The starting design is a 124-residue nanobody set against a largely helical face of its target, an archaeal PadR N-terminal domain-containing transcription regulator.

Target sequence: MPDTTRYKYIGHPIRLMSRVPDSEECCPPSCCDMRGMLSFQILWELSKKPMNGQELARRIAERRGSRPTPGTIYPALRDLAVRKLIDGTSDGKQVVYTLTETGKQGLVEARRYFYHAFGDIFEDCKTSHSV

Starting nanobody: EVQLVESGGGLVQPGGSLRLSCAASGRIFIIYAMGWYRQAPGKGRELVAGIRALSGRTGYADSVKGRFTISRDNAKNTLYLQMNSLRPEDTAVYYCAFEEIIIGVTVVTYKNYWGQGTLVTVSS

This is the structural model for those sequences.
Amino acid sequence: MPDTTRYKYIGHPIRLMSRVPDSEECCPPSCCDMRGMLSFQILWELSKKPMNGQELARRIAERRGSRPTPGTIYPALRDLAVRKLIDGTSDGKQVVYTLTETGKQGLVEARRYFYHAFGDIFEDCKTSHSV
Amino acid sequence: EVQLVESGGGLVQPGGSLRLSCAASGRIFIIYAMGWYRQAPGKGRELVAGIRALSGRTGYADSVKGRFTISRDNAKNTLYLQMNSLRPEDTAVYYCAFEEIIIGVTVVTYKNYWGQGTLVTVSS
Repeated sequence: MPDTTRYKYIGHPIRLMSRVPDSEECCPPSCCDMRGMLSFQILWELSKKPMNGQELARRIAERRGSRPTPGTIYPALRDLAVRKLIDGTSDGKQVVYTLTETGKQGLVEARRYFYHAFGDIFEDCKTSHSV
Repeated sequence: EVQLVESGGGLVQPGGSLRLSCAASGRIFIIYAMGWYRQAPGKGRELVAGIRALSGRTGYADSVKGRFTISRDNAKNTLYLQMNSLRPEDTAVYYCAFEEIIIGVTVVTYKNYWGQGTLVTVSS
């Protein structure tokens, strides 16, 4: 059996990374425009649990340091629903969104693309792997 | 089915050189990392050199740094190990390994693929 302890792969080493705390000082960088990929982030948040648009906006704000406006997030939700990637169900007061099976497959494809496009950004950091 | 086939092993004098190759047949959808391991008689298998597929970042065991070079040919799905300044303690069966990253809806898992090994003997 190979000894994998020197070259620990994601999912095997015990590395305790501090969560970034929720902070009002979390801001988008000034060096570059990091807006975009909102639909990807919506799909990702909905993979965790169903939620309404206000909760989605809050969770995205926690990650980005700025809250998407209703004029931004609701058109994105409508587009995802028209493409049958999410379902919206009204309870009379709120619309709760869930991923469809098509949306789950779409998220897998988006995660694979994101890995190819950006996956090496964190290889320079000491995280769960040493090479 | 995915198969890894090593080649390039053999008998060589101390101070000599060998180049190992590892050809992958079949489909590995996303390769995360590739590496060379070795196992000397009566010893555990140890990692010799590794390369991260996306970045190309390499790493080496201290015992081989400066003497061995790992490289790859993405077009051919082939991994190489150039071994220079060989020593008797490098005598071992050398195995290549590929690690596939499997990205699901919410989880990431990994699958390892191993070759059958190629013998390197360094002896005068």

Residues are numbered sequentially along each chain, not by an antibody scheme. Every structure here is computed, and every outcome is a prediction drawn from a modelled interface, not a measurement.

In CDR1, F29 and I30 rest on target R112, with I30 also reaching target Y115. In CDR2, L54 covers target Y115, G119 and D120, while R52, S55 and R57 make polar contacts with the target's acidic E123 and D124. CDR3 lays I101 and I103 against target Y115, and the backbone of G104 and V105 hydrogen-bonds to target R111. Each round mutates the parent, the best design so far.

## Round 1: F29M

For the F29M variant, predicted affinity holds about steady. The CDR1 phenylalanine leans on target R112, whereas methionine finds no lasting partner. The pose shifts, and binder R57 stops packing on target E123. The ring appears dispensable, but the parent stays.

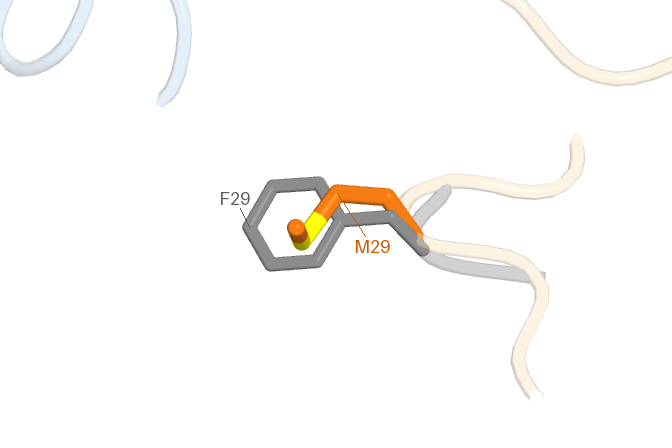
F29M, with the old binder laid onto the new pose and no target residue near enough to draw; close-ups show old side chains in gray, new ones in orange and target residues in blue. Here and below, any dashes link polar atoms that lie close in one sampled model; some don't hold up in repeat predictions, and the text doesn't count them.

## Round 2: G50K+T106L

Predicted binding after G50K+T106L is much weaker. In the parent, CDR2's G50 has no stable target contact, and CDR3's T106 only grazes target W44, S47 and R111. The variant has no reliable pose, so the loss cannot be traced to either mutation. Both are dropped.

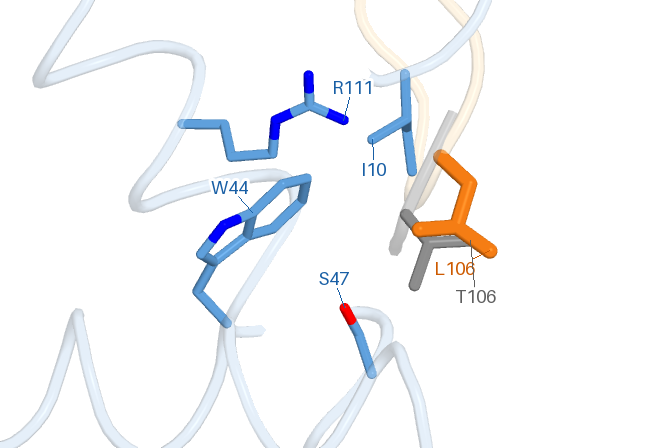
T106L near target I10, W44, S47 and R111.

## Round 3: G50I+T58A+T106Y

With G50I+T58A+T106Y, the binder's modelled hold loosens. T58, like G50, is a CDR2 residue without a regular target partner, and again no dependable pose emerges. Both this variant and the previous one fill in G50, which may lack room for a side chain, but both also change T106. The parent stays.

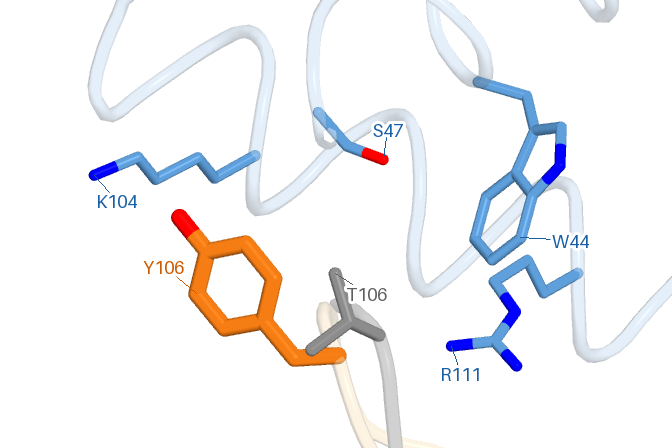
T106Y near target W44, S47, K104 and R111.

## Round 4: G104V

Following G104V, the binder is predicted to bind far less tightly. This CDR3 glycine hydrogen-bonds through its backbone to target R111, and the valine variant cannot be placed with confidence. Glycine adopts backbone angles that branched residues resist, so valine may distort the loop. G104 is kept.

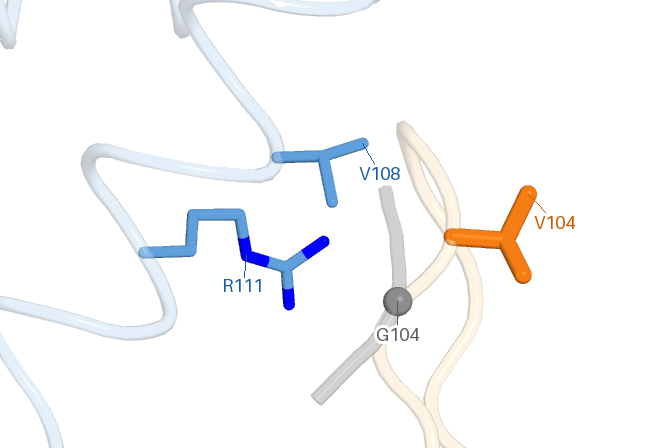
G104V beside target V108 and R111.

## Round 5: Y110D

For the Y110D variant, computed affinity declines. CDR3's Y110 has no persistent target contact and the variant's pose is uncertain, so contacts do not explain the result. The ring may help support the loop, and it is retained.

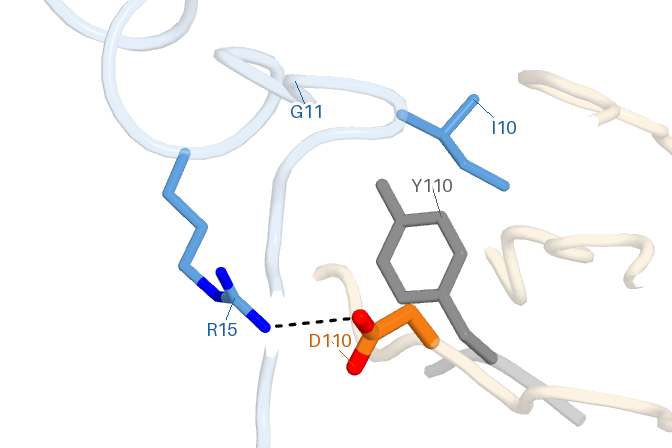
Y110D near target I10, G11 and R15.

## Round 6: I103L

Binding after I103L is expected to be much weaker. In CDR3, I103 nestles against target R111, R112 and Y115, while the leucine variant yields no trustworthy pose. The two side chains are isomers, so shape probably matters here beyond hydrophobicity. Isoleucine stays.

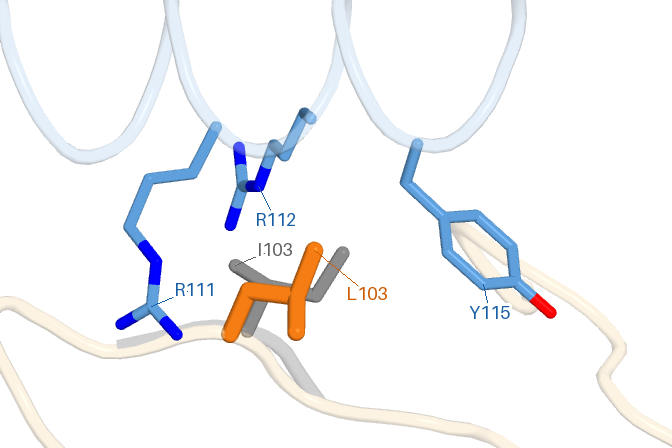
I103L among target R111, R112 and Y115.

## Round 7: R52G

With R52G, the predicted hold on the target loosens. CDR2's R52 lies against target E123 and forms a salt bridge with it. Glycine offers neither reach nor charge, a plausible cause of the loss, although the variant's pose is unresolved. The parent stands.

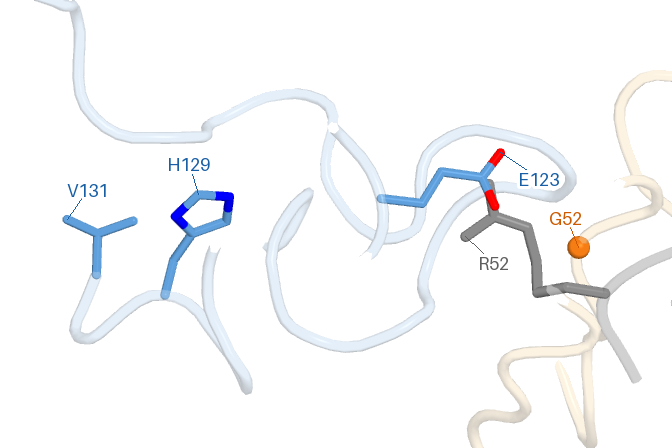
R52G near target E123, H129 and V131.

## Round 8: G104E

Following G104E, the binder is expected to bind less tightly. Glutamate might seem a match for target R111, the glycine's backbone partner, yet no convincing pose results. Together with valine, this suggests that the CDR3 position favors having no side chain. Glycine remains.

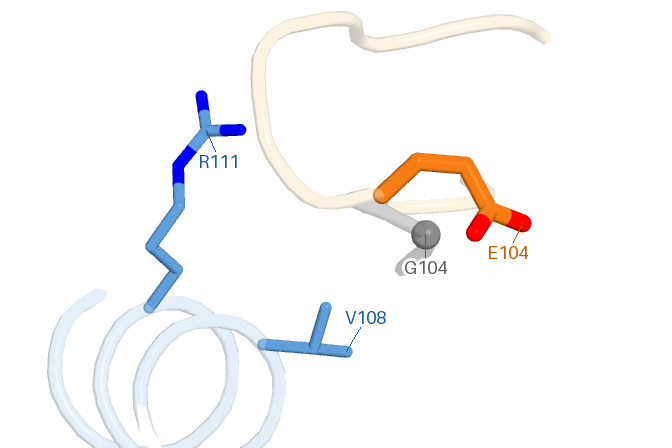
G104E beside target V108 and R111.

## Round 9: F29Y+R57K+V105S

For the F29Y+R57K+V105S variant, predicted affinity declines sharply. Three contacting residues change together: F29 on target R112, R57 at target E123 and D124, and V105 on target K104 and V108. Lysine has fewer hydrogen-bonding options than arginine, and serine gives up valine's nonpolar surface. With no reliable pose, the causes cannot be separated, and all three mutations are discarded.

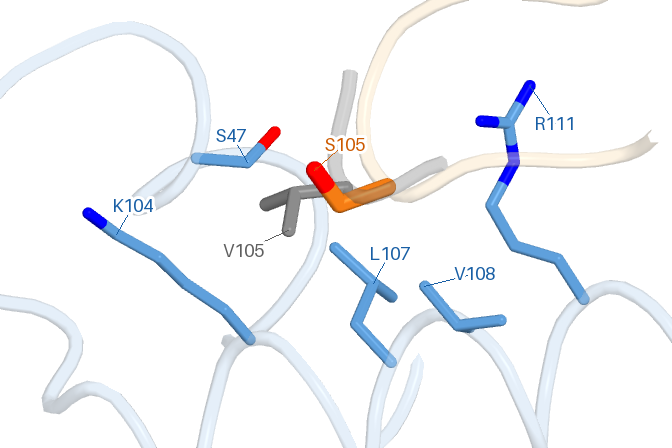
V105S near target S47, K104, L107, V108 and R111.

## Round 10: A33W+V107E

Modelled binding after A33W+V107E is stronger. In CDR1, A33 has no steady partner, but tryptophan's broad ring reaches target H129. In CDR3, V107 only brushes target R111, whereas E107 makes a backbone hydrogen bond to it; no salt bridge appears, despite the opposite charges. The pose shifts, and framework Y37 hydrogen-bonds to target H129. Either mutation could contribute, and the pair becomes the parent.

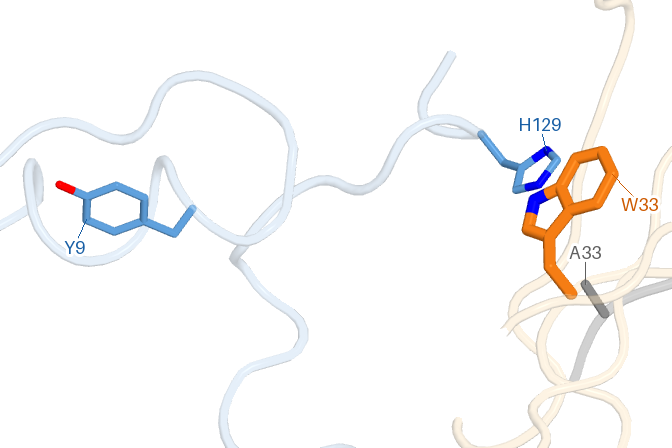
A33W with target Y9 and H129.

## Round 11: R57Y

With R57Y, the binder's computed hold tightens. In the current parent, this CDR2 arginine forms a salt bridge with target E123. Tyrosine instead lies across target E123, D124 and C125, suggesting that a flat ring can serve this acidic loop better than a charge does. As the pose shifts, binder R52 gains a hydrogen bond to the backbone of target D124, and binder Y37 loses its bond to target H129. Y57 is carried forward.

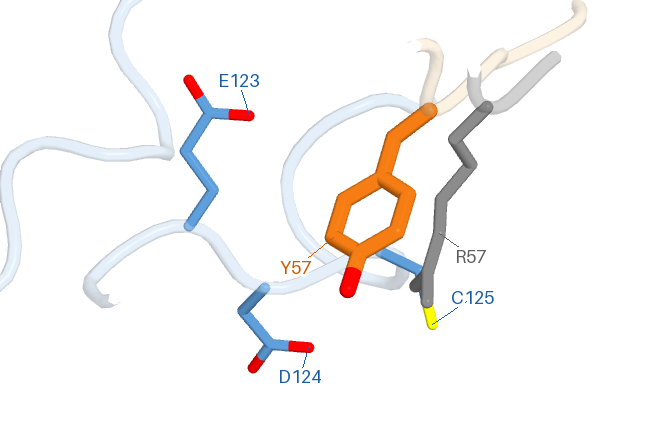
R57Y against target E123, D124 and C125.

## Round 12: F29S+Y32L

Following F29S+Y32L, the binder is predicted to bind far less tightly. These CDR1 rings rest on the target, F29 on R112 and Y32 on Y115, and their smaller replacements scarcely reach those partners. Binder L54 also loses target D120. Thinner packing is a likely cause, though neither mutation is isolated. The parent stays.

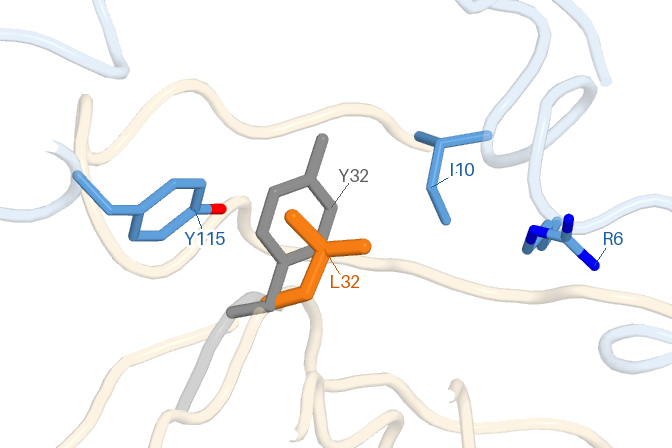
Y32L near target R6, I10 and Y115.

## Round 13: F29D+R52K+T106R

For the F29D+R52K+T106R variant, predicted affinity improves. D29 replaces ring packing on target R112 with a salt bridge. R106 keeps threonine's contacts with target W44 and S47, and its longer chain reaches target K48.

There are losses too. In the parent, R52 touches target I10, forms a salt bridge with target E123 and hydrogen-bonds to target D124 and T127, while K52 merely packs on E123. The pose shifts, and binder V105 leaves target V108. The gains presumably outweigh these losses, but no single mutation can be credited. All three enter the parent.

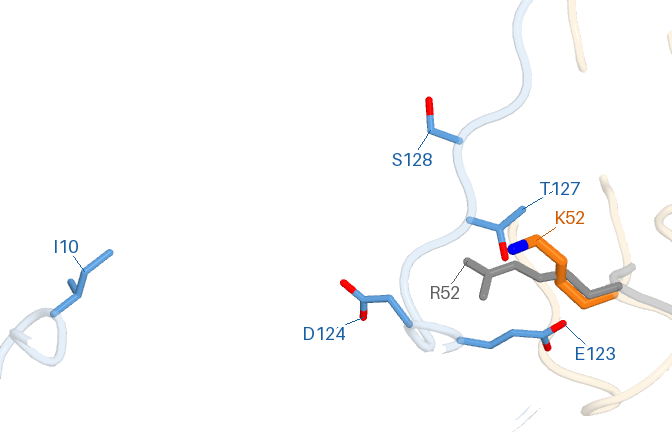
R52K near target I10, E123, D124, T127 and S128.

## Round 14: S55D+Y57L+E99D

Binding after S55D+Y57L+E99D is predicted to be much weaker. In the parent, S55 hydrogen-bonds to target E123, Y57 covers target E123 to C125, and CDR3's E99 skims target H129. The variant has no dependable pose. Putting aspartate beside an acidic loop and removing the ring could each be costly. None is kept.

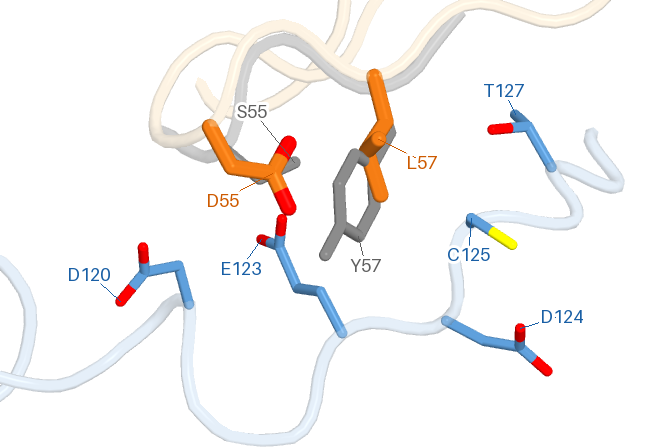
Y57L and S55D, with the variant laid onto the earlier design's pose, near target D120, E123, D124, C125 and T127.

## Round 15: Y32I

With Y32I, the modelled hold loosens. Y32 now only grazes target Y115 and E123, whereas isoleucine packs against Y115. In the shifted pose, binder S55 gains a backbone hydrogen bond to target E123, and binder W114 meets target P2. These added contacts do not explain the decline. Since Y32L also belongs to a losing variant, the ring may help shape CDR1. Tyrosine stays.

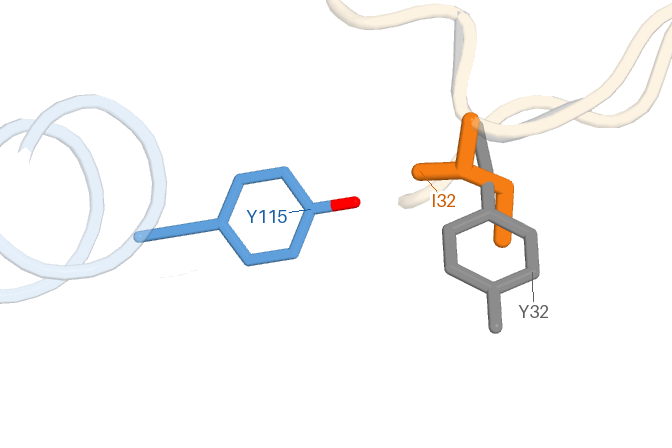
Y32I beside target Y115, with the old binder laid onto the new pose.

## Round 16: D29P+R106T

Following D29P+R106T, the binder is expected to bind less tightly. Proline loses aspartate's salt bridge to target R112 and makes no lasting contact. Threonine keeps target S47 but gives up W44 and K48. The pose shifts, and binder L54 loses target D120. This fits a useful role for D29, R106 or both, and both remain.

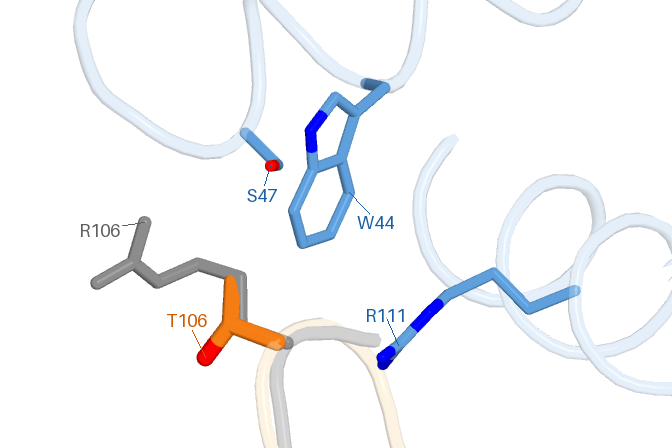
R106T near target W44, S47 and R111, with the old binder laid onto the new pose.

## Round 17: E99F+R106V

For the E99F+R106V variant, computed affinity declines steeply. F99 packs on target H129, which glutamate hardly reaches, and binder W33, Y37 and L47 gain contacts along target S128 to S130. V106 retains target W44 and S47 but loses K48. Arginine's reach may matter, yet the contacts do not readily explain so large a drop. The parent stands.

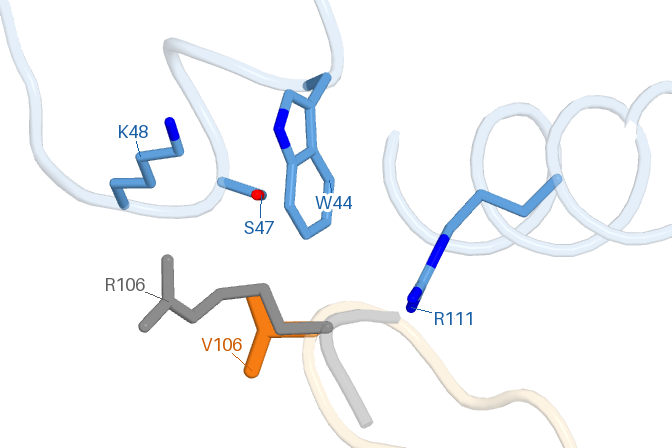
R106V near target W44, S47, K48 and R111.

## Round 18: E99T

Predicted binding after E99T is about the same. A glancing contact with target H129 gives way to equally light ones with target S130 and V131, and binder W33 hydrogen-bonds to the backbone of target S128. The charge at this CDR3 position seems to matter little. The parent is kept.

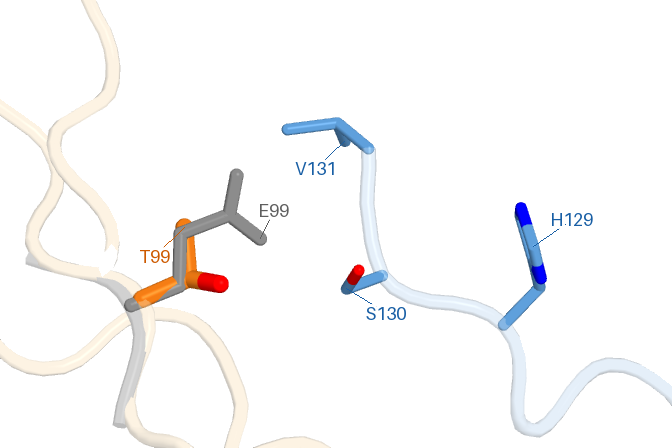
E99T near target H129, S130 and V131.

## What the target favors

The best design comes from round 13 and carries F29D+A33W+R52K+R57Y+T106R+V107E. It is predicted to bind far better than the start, with moderate confidence in the modelled interface.

Final nanobody: EVQLVESGGGLVQPGGSLRLSCAASGRIDIIYWMGWYRQAPGKGRELVAGIKALSGYTGYADSVKGRFTISRDNAKNTLYLQMNSLRPEDTAVYYCAFEEIIIGVREVTYKNYWGQGTLVTVSS

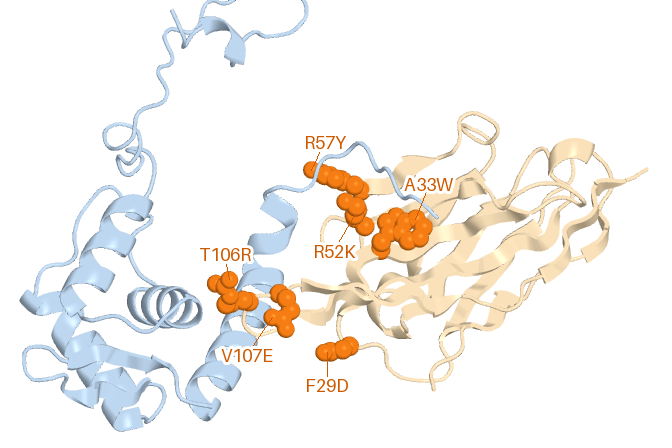
The whole final complex, with the target in pale blue, the binder in pale orange and side chains that differ from the start as orange spheres.

On the helix carrying target R111, R112 and Y115, the predictions favor nonpolar packing from binder I30, L54, I101 and I103, with backbone hydrogen bonds from binder G104, V105 and E107 to R111. Isoleucine at 103 and glycine at 104 have direct support from single mutations.

At the target's E123 to C125 loop, they favor a ring at binder position 57, alongside a hydrogen-bonding S55 and a long basic side chain at 52. Around the edges, the best design sets an acid at 29 against target R112, a large ring at 33 against target H129, and arginine at 106 along target W44, S47 and K48. These three arrive only in combinations, so their individual worth is less certain.

The predictions argue against reshaping I103, adding a side chain at 104, stripping position 52 to glycine, or replacing the binder's Y32 and Y110, even though those rings touch the target little. Filling in binder G50 also looks risky, although it is never tested alone.